Student: The target is the ribonuclease VapC, with this sequence: MGEGFLIDTNILIYYLADAMPEEELPKVEEILRKSFNVSIITKIEFLGWKGHTLEGFEKSKELISFAHVIPLTDEIADIAIELRRKVKVKLPDAVIAATALRHNLTLVTKNVKDFEKIEGLRIYNPFEKVDKRC

The starting antibody Fv, numbered sequentially along each chain, is: VH: EVQLQQSGVELVRAGSSVKMSCKASGYTDTDNAINWVKQRPGQGLEWIGYNEIGTGATTYNEKFKGKTTLTVDKSSNTAYMQLRSLTSEDSAVYFCARPRRRRNAAYKIYWGQGTTLTVSS VL: DIQMTQIPSSLSASLGDRVSISCRASQDVNDFVNWYQQKPDGTIKLLIYFADNLQSGVPSRFSGSGSGTDYSLTISNLEQEDIATYFCQQFDEIPRTFGGGTKLEIK

This is the structural model for those sequences.
């Protein structure tokens, strides 16, 4: 049973900038090959990022074209509503978390503190291993 | 070791133009943007703009439009910045900076050593 | 343009001390902050990228932290070689902007 993943906006930006931790890059690339899911919110944030260079925007459009973009359905919205009533979470993050919960996906993100209070949400943080391994 | 080699010290008259260079050595990746930064004495750093080596596209800080022209020569792996209509306000150290792009390598930004420009009246 | 307010502008500390430098953005910059070191000879290098990632080859006594609008660089166990000016930079939007710098001296 393969583990499914939902990719957060900053991970995509780090990946295109070649800024992923070297030890974790192989796992991130395997995720992108086998389980490249994003919320519609993530697509909007990623392609709408004001920090893109012109070349970076073109590469971002190409990268996102390989993603399975999960829409904001009524079922996901209902989960996001419950999350926002239970914990203090921004609307974009509530939709991302609800998307992961609805589809039983592990959220790939650096922003663990934004999501750690959400019950049942599995998180993979490629940046958690900042200590030396050699 | 990969380095950015900038052209030497420039002493020029007010009203003239100058063109300085930034050459990458030990590196063949041309897809990265070259950024240019100004540092006046006793002041901080100002971002001038970048030139995308692969496409030739240029984005300028609005403050430097009309003052600067950024170009690249892909065959020599050299970026150029031309400053025109020089005044004493243009006296500064100018840096180039470039991200290193290499598959499966740690993120890096390389900086040139700086080119000192002195504009005389 | 995003303003980066860096505090303090200068700092004097002893060998072995722990110091922190603050950088505040005029709006949320989403962790898109780099920290640079400029040595007295004028050379500049990257220390920290994306708010808290240590550049390869930089001593582990350097660390970055922060989120939103507030970011900091911490240097523990100060050494003589740490005499430099430190700059933060946002790259959440164009134009890129820098903090005003912090000149560190060791007494």
């Amino acid at each position: 049973m393969g583990e499914g993943f939902l990719i957060d906006t900053n991970i995509l930006i780090y990946y295109l900038a070649d800024a992923m931790p070297e030890e974790e890059l192989p796992k991130v690339e395997e995720i992108l090959r086998k389980s490249f899911n994003v919320s519609i919110i993530t697509k909007i944030e990623f392609l709408g990022w004001k920090g893109h260079t012109l070349e970076g925007f073109e590469k971002s459009k190409e990268l996102i074209s390989f993603a399975h973009v999960i829409p904001l359905t009524d079922e996901i919205a209902d989960i996001a509503i419950e999350l926002r009533r239970k914990v203090k979470v921004k609307l974009p993050d509530a939709v991302i978390a609800a998307t992961a919960l609805r589809h039983n996906l592990t959220l790939v993100t650096k922003n663990v503190k934004d999501f750690e209070k959400i019950e049942g949400l599995r998180i993979y943080n490629p940046f958690e291993k900042v200590d030396k391994r050699c | 070791e990969v380095q950015l080699q900038q052209s030497g010290v420039e002493l020029v008259r007010a009203g003239s133009s100058v063109k300085m260079s930034c050459k990458a050595s030990g590196y063949t990746d041309t897809d990265n943007a070259i950024n240019w930064v100004k540092q006046r004495p006793g002041q901080g750093l100002e971002w001038i703009g970048y030139n995308e080596i692969g496409t030739g596209a240029t984005t300028y800080n609005e403050k430097f439009k009309g003052k600067t022209t950024l170009t690249v020569d892909k065959s020599s792996n050299t970026a150029y910045m031309q400053l025109r209509s020089l005044t004493s306000e243009d006296s500064a150290v100018y840096f180039c900076a470039r991200p290193r792009r290499r598959r499966n390598a740690a993120y890096k930004i390389y900086w040139g050593q700086g080119t000192t420009l002195t504009v005389s009246s | 343009d995003i303003q980066m307010t860096q505090i303090p502008s200068s700092l004097s500390a002893s060998l072995g001390d722990r110091v922190s430098i603050s950088c505040r953005a005029s709006q949320d910059v989403n962790d898109f902050v780099n920290w640079y070191q400029q040595k007295p000879d004028g050379t500049i290098k990257l220390l920290i990228y994306f708010a808290d990632n240590l550049q390869s080859g930089v001593p582990s006594r350097f660390s970055g932290s922060g989120s939103g609008t507030d970011y900091s660089l911490t240097i523990s166990n100060l050494e003589q070689e740490d005499i430099a000016t430190y700059f933060c930079q946002q790259f959440d939007e164009i134009p890129r902007t820098f903090g005003g710098g912090t000149k560190l001296e060791i007494k």

Tutor: All structures and binding outcomes here come from computation, not measurement.

Student: The first candidate is heavy T55->Y. How does it fare?

Tutor: The predicted effect is positive. The threonine, in CDR-H2, has no lasting contact with the target, whereas tyrosine lies against the target's helical residues L54, E55 and E58. Heavy E52 stops packing against E55, but the longer reach at position 55 probably more than compensates. This candidate becomes the template, the design on which further edits are made.

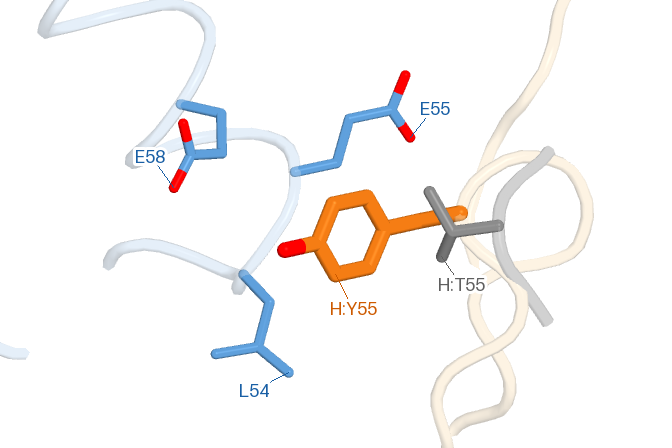
Heavy T55->Y beside target L54, E55 and E58, with the old side chain gray, the new one orange and the target's residues blue. These views use one predicted model apiece and draw its polar contacts as dashes; the text follows the consensus of the predictions, so the two can differ.

Student: What about heavy G54->K, next door?

Tutor: It is expected to hurt. Neither glycine nor lysine makes a steady target contact, and heavy R101 now sits near the target's similarly charged K59. That repulsion, or the loss of glycine's backbone freedom, could contribute, but the contacts don't settle it. Glycine stays.

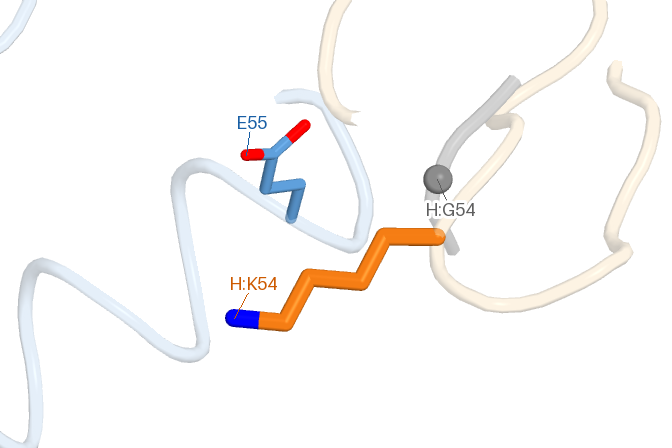
Heavy G54->K, shown with target E55.

Student: And light E93->S, in CDR-L3?

Tutor: Predicted binding is reduced. Glutamate rests against the target's K50, while serine only grazes K50 and G51. A long acidic side chain is a natural partner for lysine, and serine presumably lacks both the reach and the charge. The template keeps E93.

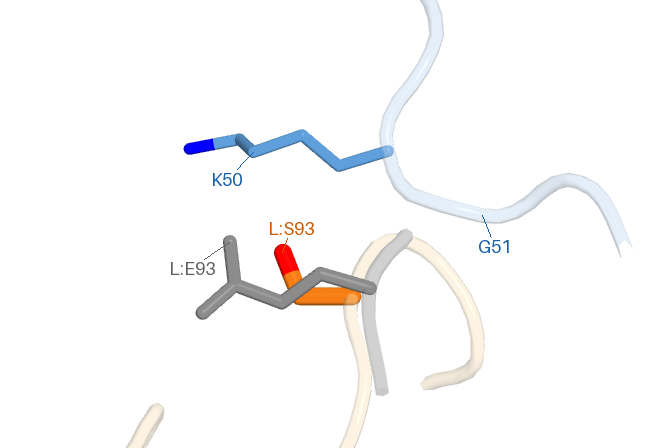
Light E93->S with target K50 and G51.

Student: What does heavy E52->D do?

Tutor: It is predicted to be harmful. This CDR-H2 glutamate hydrogen-bonds to the target's T53 and to the backbone of L54 and E55, and packs against T53 and L54. Aspartate loses those bonds and just leans on E55, still close to its negative charge. Heavy Y50 picks up a bond to the L54 backbone, apparently not enough to make up for them. Being one carbon shorter seems to matter, so E52 remains.

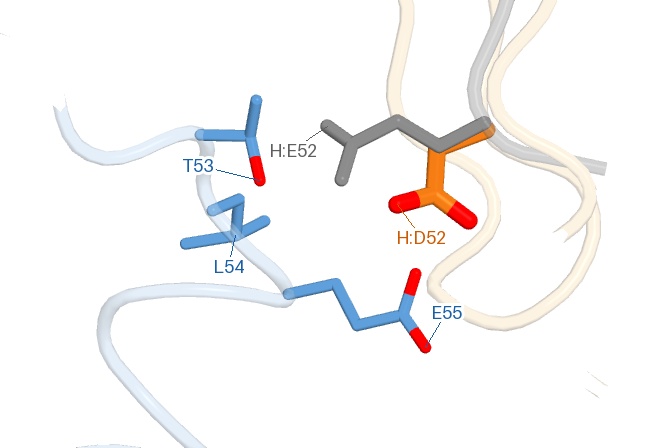
Heavy E52->D with target T53, L54 and E55.

Student: How does light I94->P turn out?

Tutor: This edit is expected to help, though the contacts don't show why. Isoleucine only brushes the target's K50 and H52, and proline brushes K50 alone. Proline restricts the backbone, so it may steady CDR-L3 in a shape that suits the neighbouring residues. P94 joins heavy Y55 in the template.

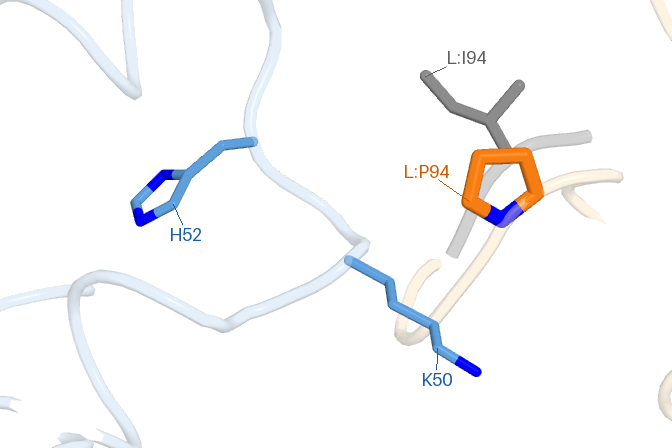
Light I94->P near target K50 and H52.

Student: Staying in that loop, what about light D92->F?

Tutor: The predicted effect is negative. Aspartate forms a side-chain hydrogen bond with the target's W49, while its backbone bonds to W49 and G51. Phenylalanine preserves the backbone bonds but trades the side-chain bond for packing on W49. Light F91 also loses its contact with W49, and the salt bridge from heavy R101 to target D18 disappears, although light N30 gains a hydrogen bond to target N10. The ring seems a poor substitute for the polar bond, and D92 is kept.

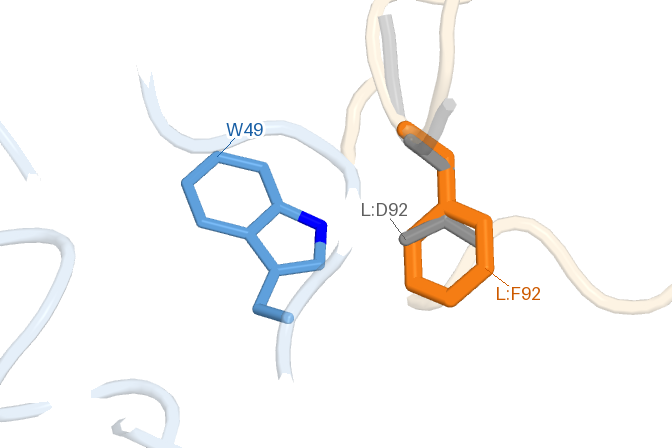
Light D92->F against target W49.

Student: What happens with heavy R103->S, in CDR-H3?

Tutor: Predicted binding is about unchanged. Arginine forms a salt bridge with the target's E29, and serine has no steady partner. Heavy R101's bridge to D18 goes too. These charge pairs may contribute little, as is common where water competes for them. With no gain, the template stays as it is.

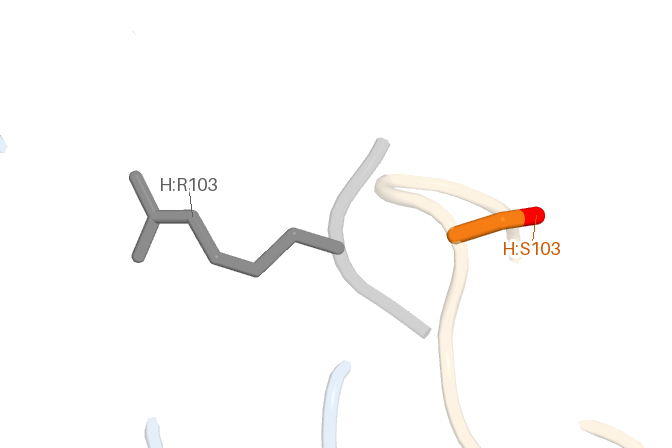
Heavy R103->S, with the old binder overlaid on the new pose and no target residue near enough to draw.

Student: And heavy Y50->R?

Tutor: That is predicted to be harmless. Tyrosine and arginine both lie against the target's T53. Each has a long side chain with a flat end, which may be all this CDR-H2 contact needs. Y50 is retained.

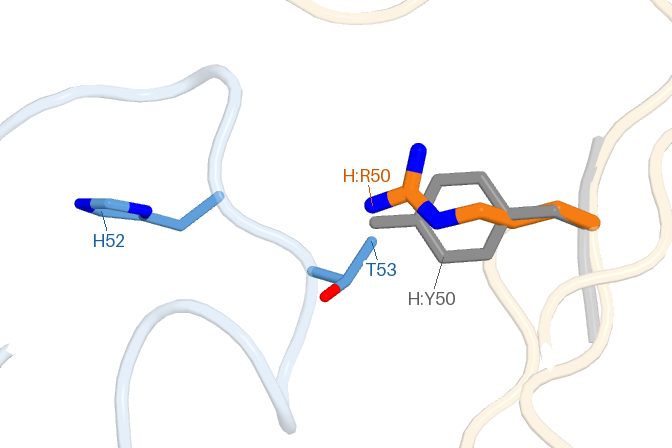
Heavy Y50->R with target H52 and T53.

Student: What does heavy T30->N do in CDR-H1?

Tutor: The predicted effect is neutral. Threonine hardly reaches the target's E55, and asparagine makes no lasting contact, so there is probably little to lose. Heavy R101 swaps its salt bridge with target D18 for one with E55, and comes near K59. The edit is not carried forward.

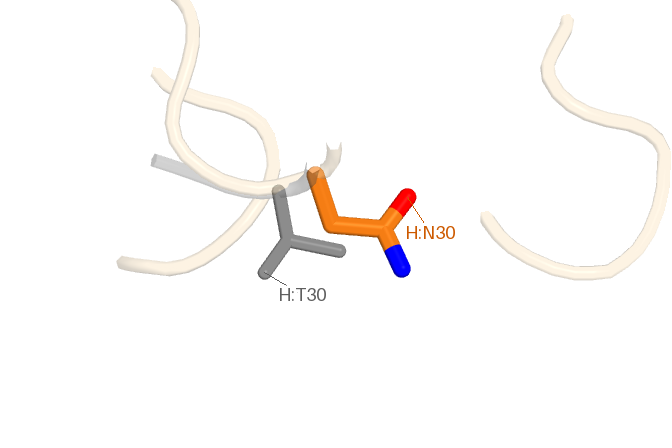
Heavy T30->N, with no target residue within drawing range.

Student: What about light D92->V?

Tutor: It is expected to hurt. Like phenylalanine, valine keeps the backbone bonds to target W49 and G51 but loses the side-chain bond, and light F91 again comes away from W49. Light N30 and F32 gain contacts with target N10, while heavy R101 approaches K59. A large and a small hydrophobic residue share the same losses, which suggests that aspartate's hydrogen bond matters and may help hold W49 against F91. D92 stays.

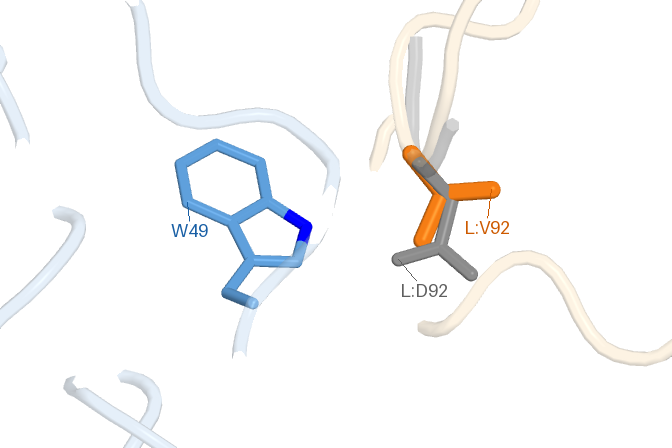
Light D92->V beside target W49.

Student: How does heavy E52->F fare?

Tutor: Predicted binding is greatly reduced. The complex can no longer be modelled with confidence, so there are no new contacts to trust. Glutamate bonds to the backbone of target L54 and E55, where a helix appears to begin and would offer free NH groups. Phenylalanine cannot accept those bonds and may also crowd the site. Together with the aspartate result, this suggests a need for both a polar tip and the right length. The template keeps E52.

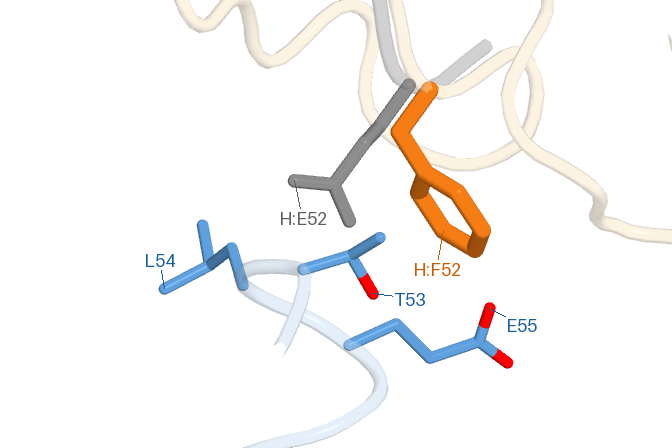
Heavy E52->F with target T53, L54 and E55.

Student: And heavy Y107->S, in CDR-H3?

Tutor: The edit is predicted to be harmful. Tyrosine covers the target's A19, whereas serine hydrogen-bonds to the backbone of A17. Light F50 gains packing on target I13, and heavy R101 loses its D18 bridge. That bridge also vanishes in neutral candidates, so losing the ring's bulk is the likelier cause. Y107 remains.

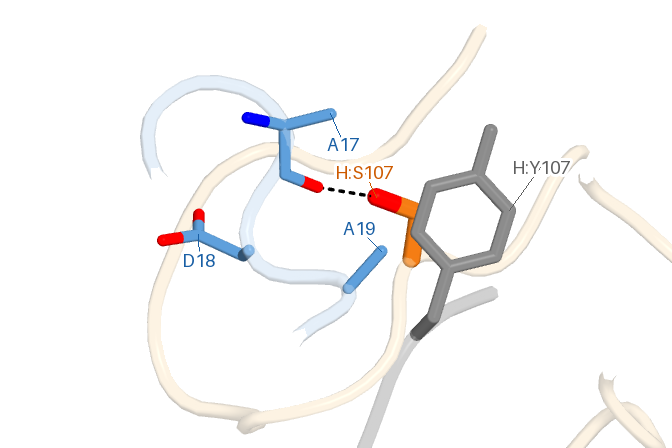
Heavy Y107->S with target A17, D18 and A19.

Student: What is the outcome for heavy Y55->M?

Tutor: The predicted effect is negative. In this template, tyrosine packs against target L54 and E55. Methionine reaches both and E58 as well, while the bridge from heavy R101 to D18 is lost. The contacts give no clear explanation, though a flexible chain may settle less well than a rigid ring. Tyrosine stays.

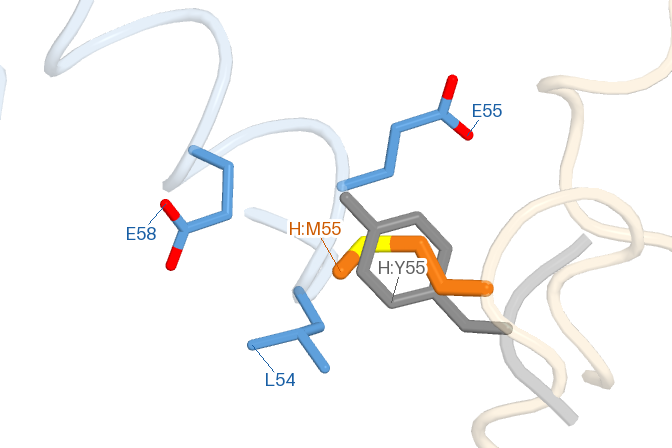
Heavy Y55->M against target L54, E55 and E58.

Student: What about light N53->M, in CDR-L2?

Tutor: Predicted binding is improved. Asparagine touches only the target's F127, while methionine packs against Y14, K110 and F127. Two aromatic rings and a lysine's hydrocarbon stem plausibly suit a long nonpolar side chain. Nearby, light F50 gains packing on target I13 but loses a backbone hydrogen bond with K110, and light Y49 leaves A19. This candidate becomes the template.

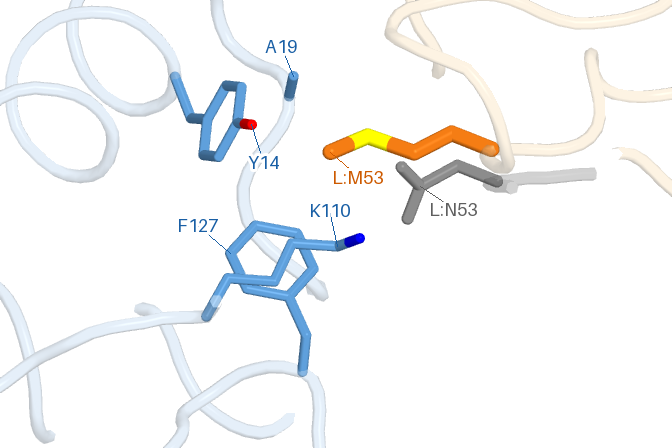
Light N53->M with target Y14, A19, K110 and F127.

Student: And heavy Y55->M on this template?

Tutor: Here it is predicted to be harmless. Tyrosine now rests on target L54 alone, and methionine on L54 and E55. The same edit was expected to hurt before light M53 was present, so any advantage of the ring seems to depend on context, and the contacts don't say why. Y55 is kept.

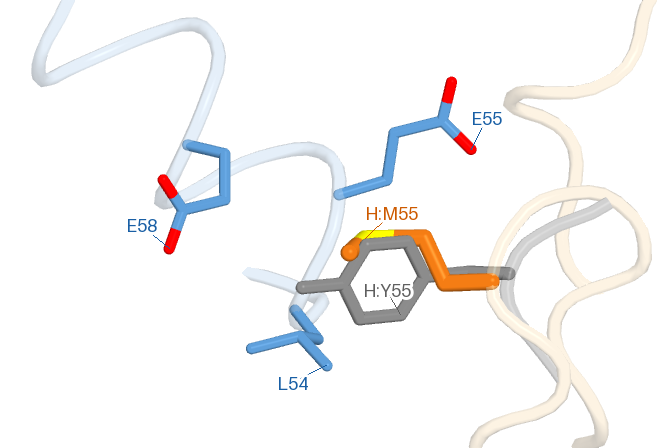
Heavy Y55->M in the light M53 template, with target L54, E55 and E58.

Student: Which design is best overall?

Tutor: The template carrying heavy T55->Y, light I94->P and light N53->M. Its predicted binding is greatly improved over the start, and its interface is modelled with confidence.

Its sequence is: VH: EVQLQQSGVELVRAGSSVKMSCKASGYTDTDNAINWVKQRPGQGLEWIGYNEIGYGATTYNEKFKGKTTLTVDKSSNTAYMQLRSLTSEDSAVYFCARPRRRRNAAYKIYWGQGTTLTVSS VL: DIQMTQIPSSLSASLGDRVSISCRASQDVNDFVNWYQQKPDGTIKLLIYFADMLQSGVPSRFSGSGSGTDYSLTISNLEQEDIATYFCQQFDEPPRTFGGGTKLEIK

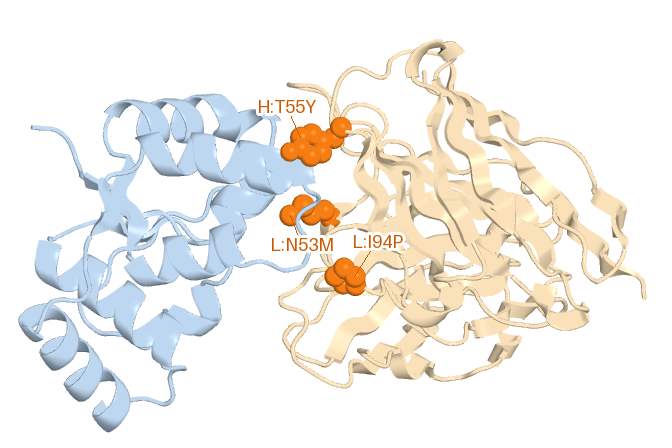
The final complex, with the target pale blue, the binder pale orange and the side chains that differ from the start as orange spheres.

Student: So what does this target want from a binder?

Tutor: The predictions favor precise polar contacts along the target's W49 to E55 stretch. Heavy position 52 suits glutamate, long enough to bond with the backbone of L54 and E55. Light 92 suits aspartate, bonded to W49, against which light F32 and F91 also pack. Light 93 suits glutamate, which forms a salt bridge with K50 in the final model, and proline is preferred to isoleucine at light 94.

Around these, the predictions favor larger side chains that pack: tyrosine over target L54 at heavy 55, and methionine among Y14, K110 and F127 at light 53, beside light F50 on the I13 to A19 patch. Tyrosine is also preferred to serine at heavy 107, although it has no steady contact in the final model. Heavy 30, 50 and 103 tolerate the edits tried, without gain.

The edits to avoid, by these predictions, are shortening heavy E52 or, above all, making it phenylalanine, putting hydrophobic residues at light 92, trimming light E93 or heavy Y107 to serine, and replacing heavy G54 with lysine.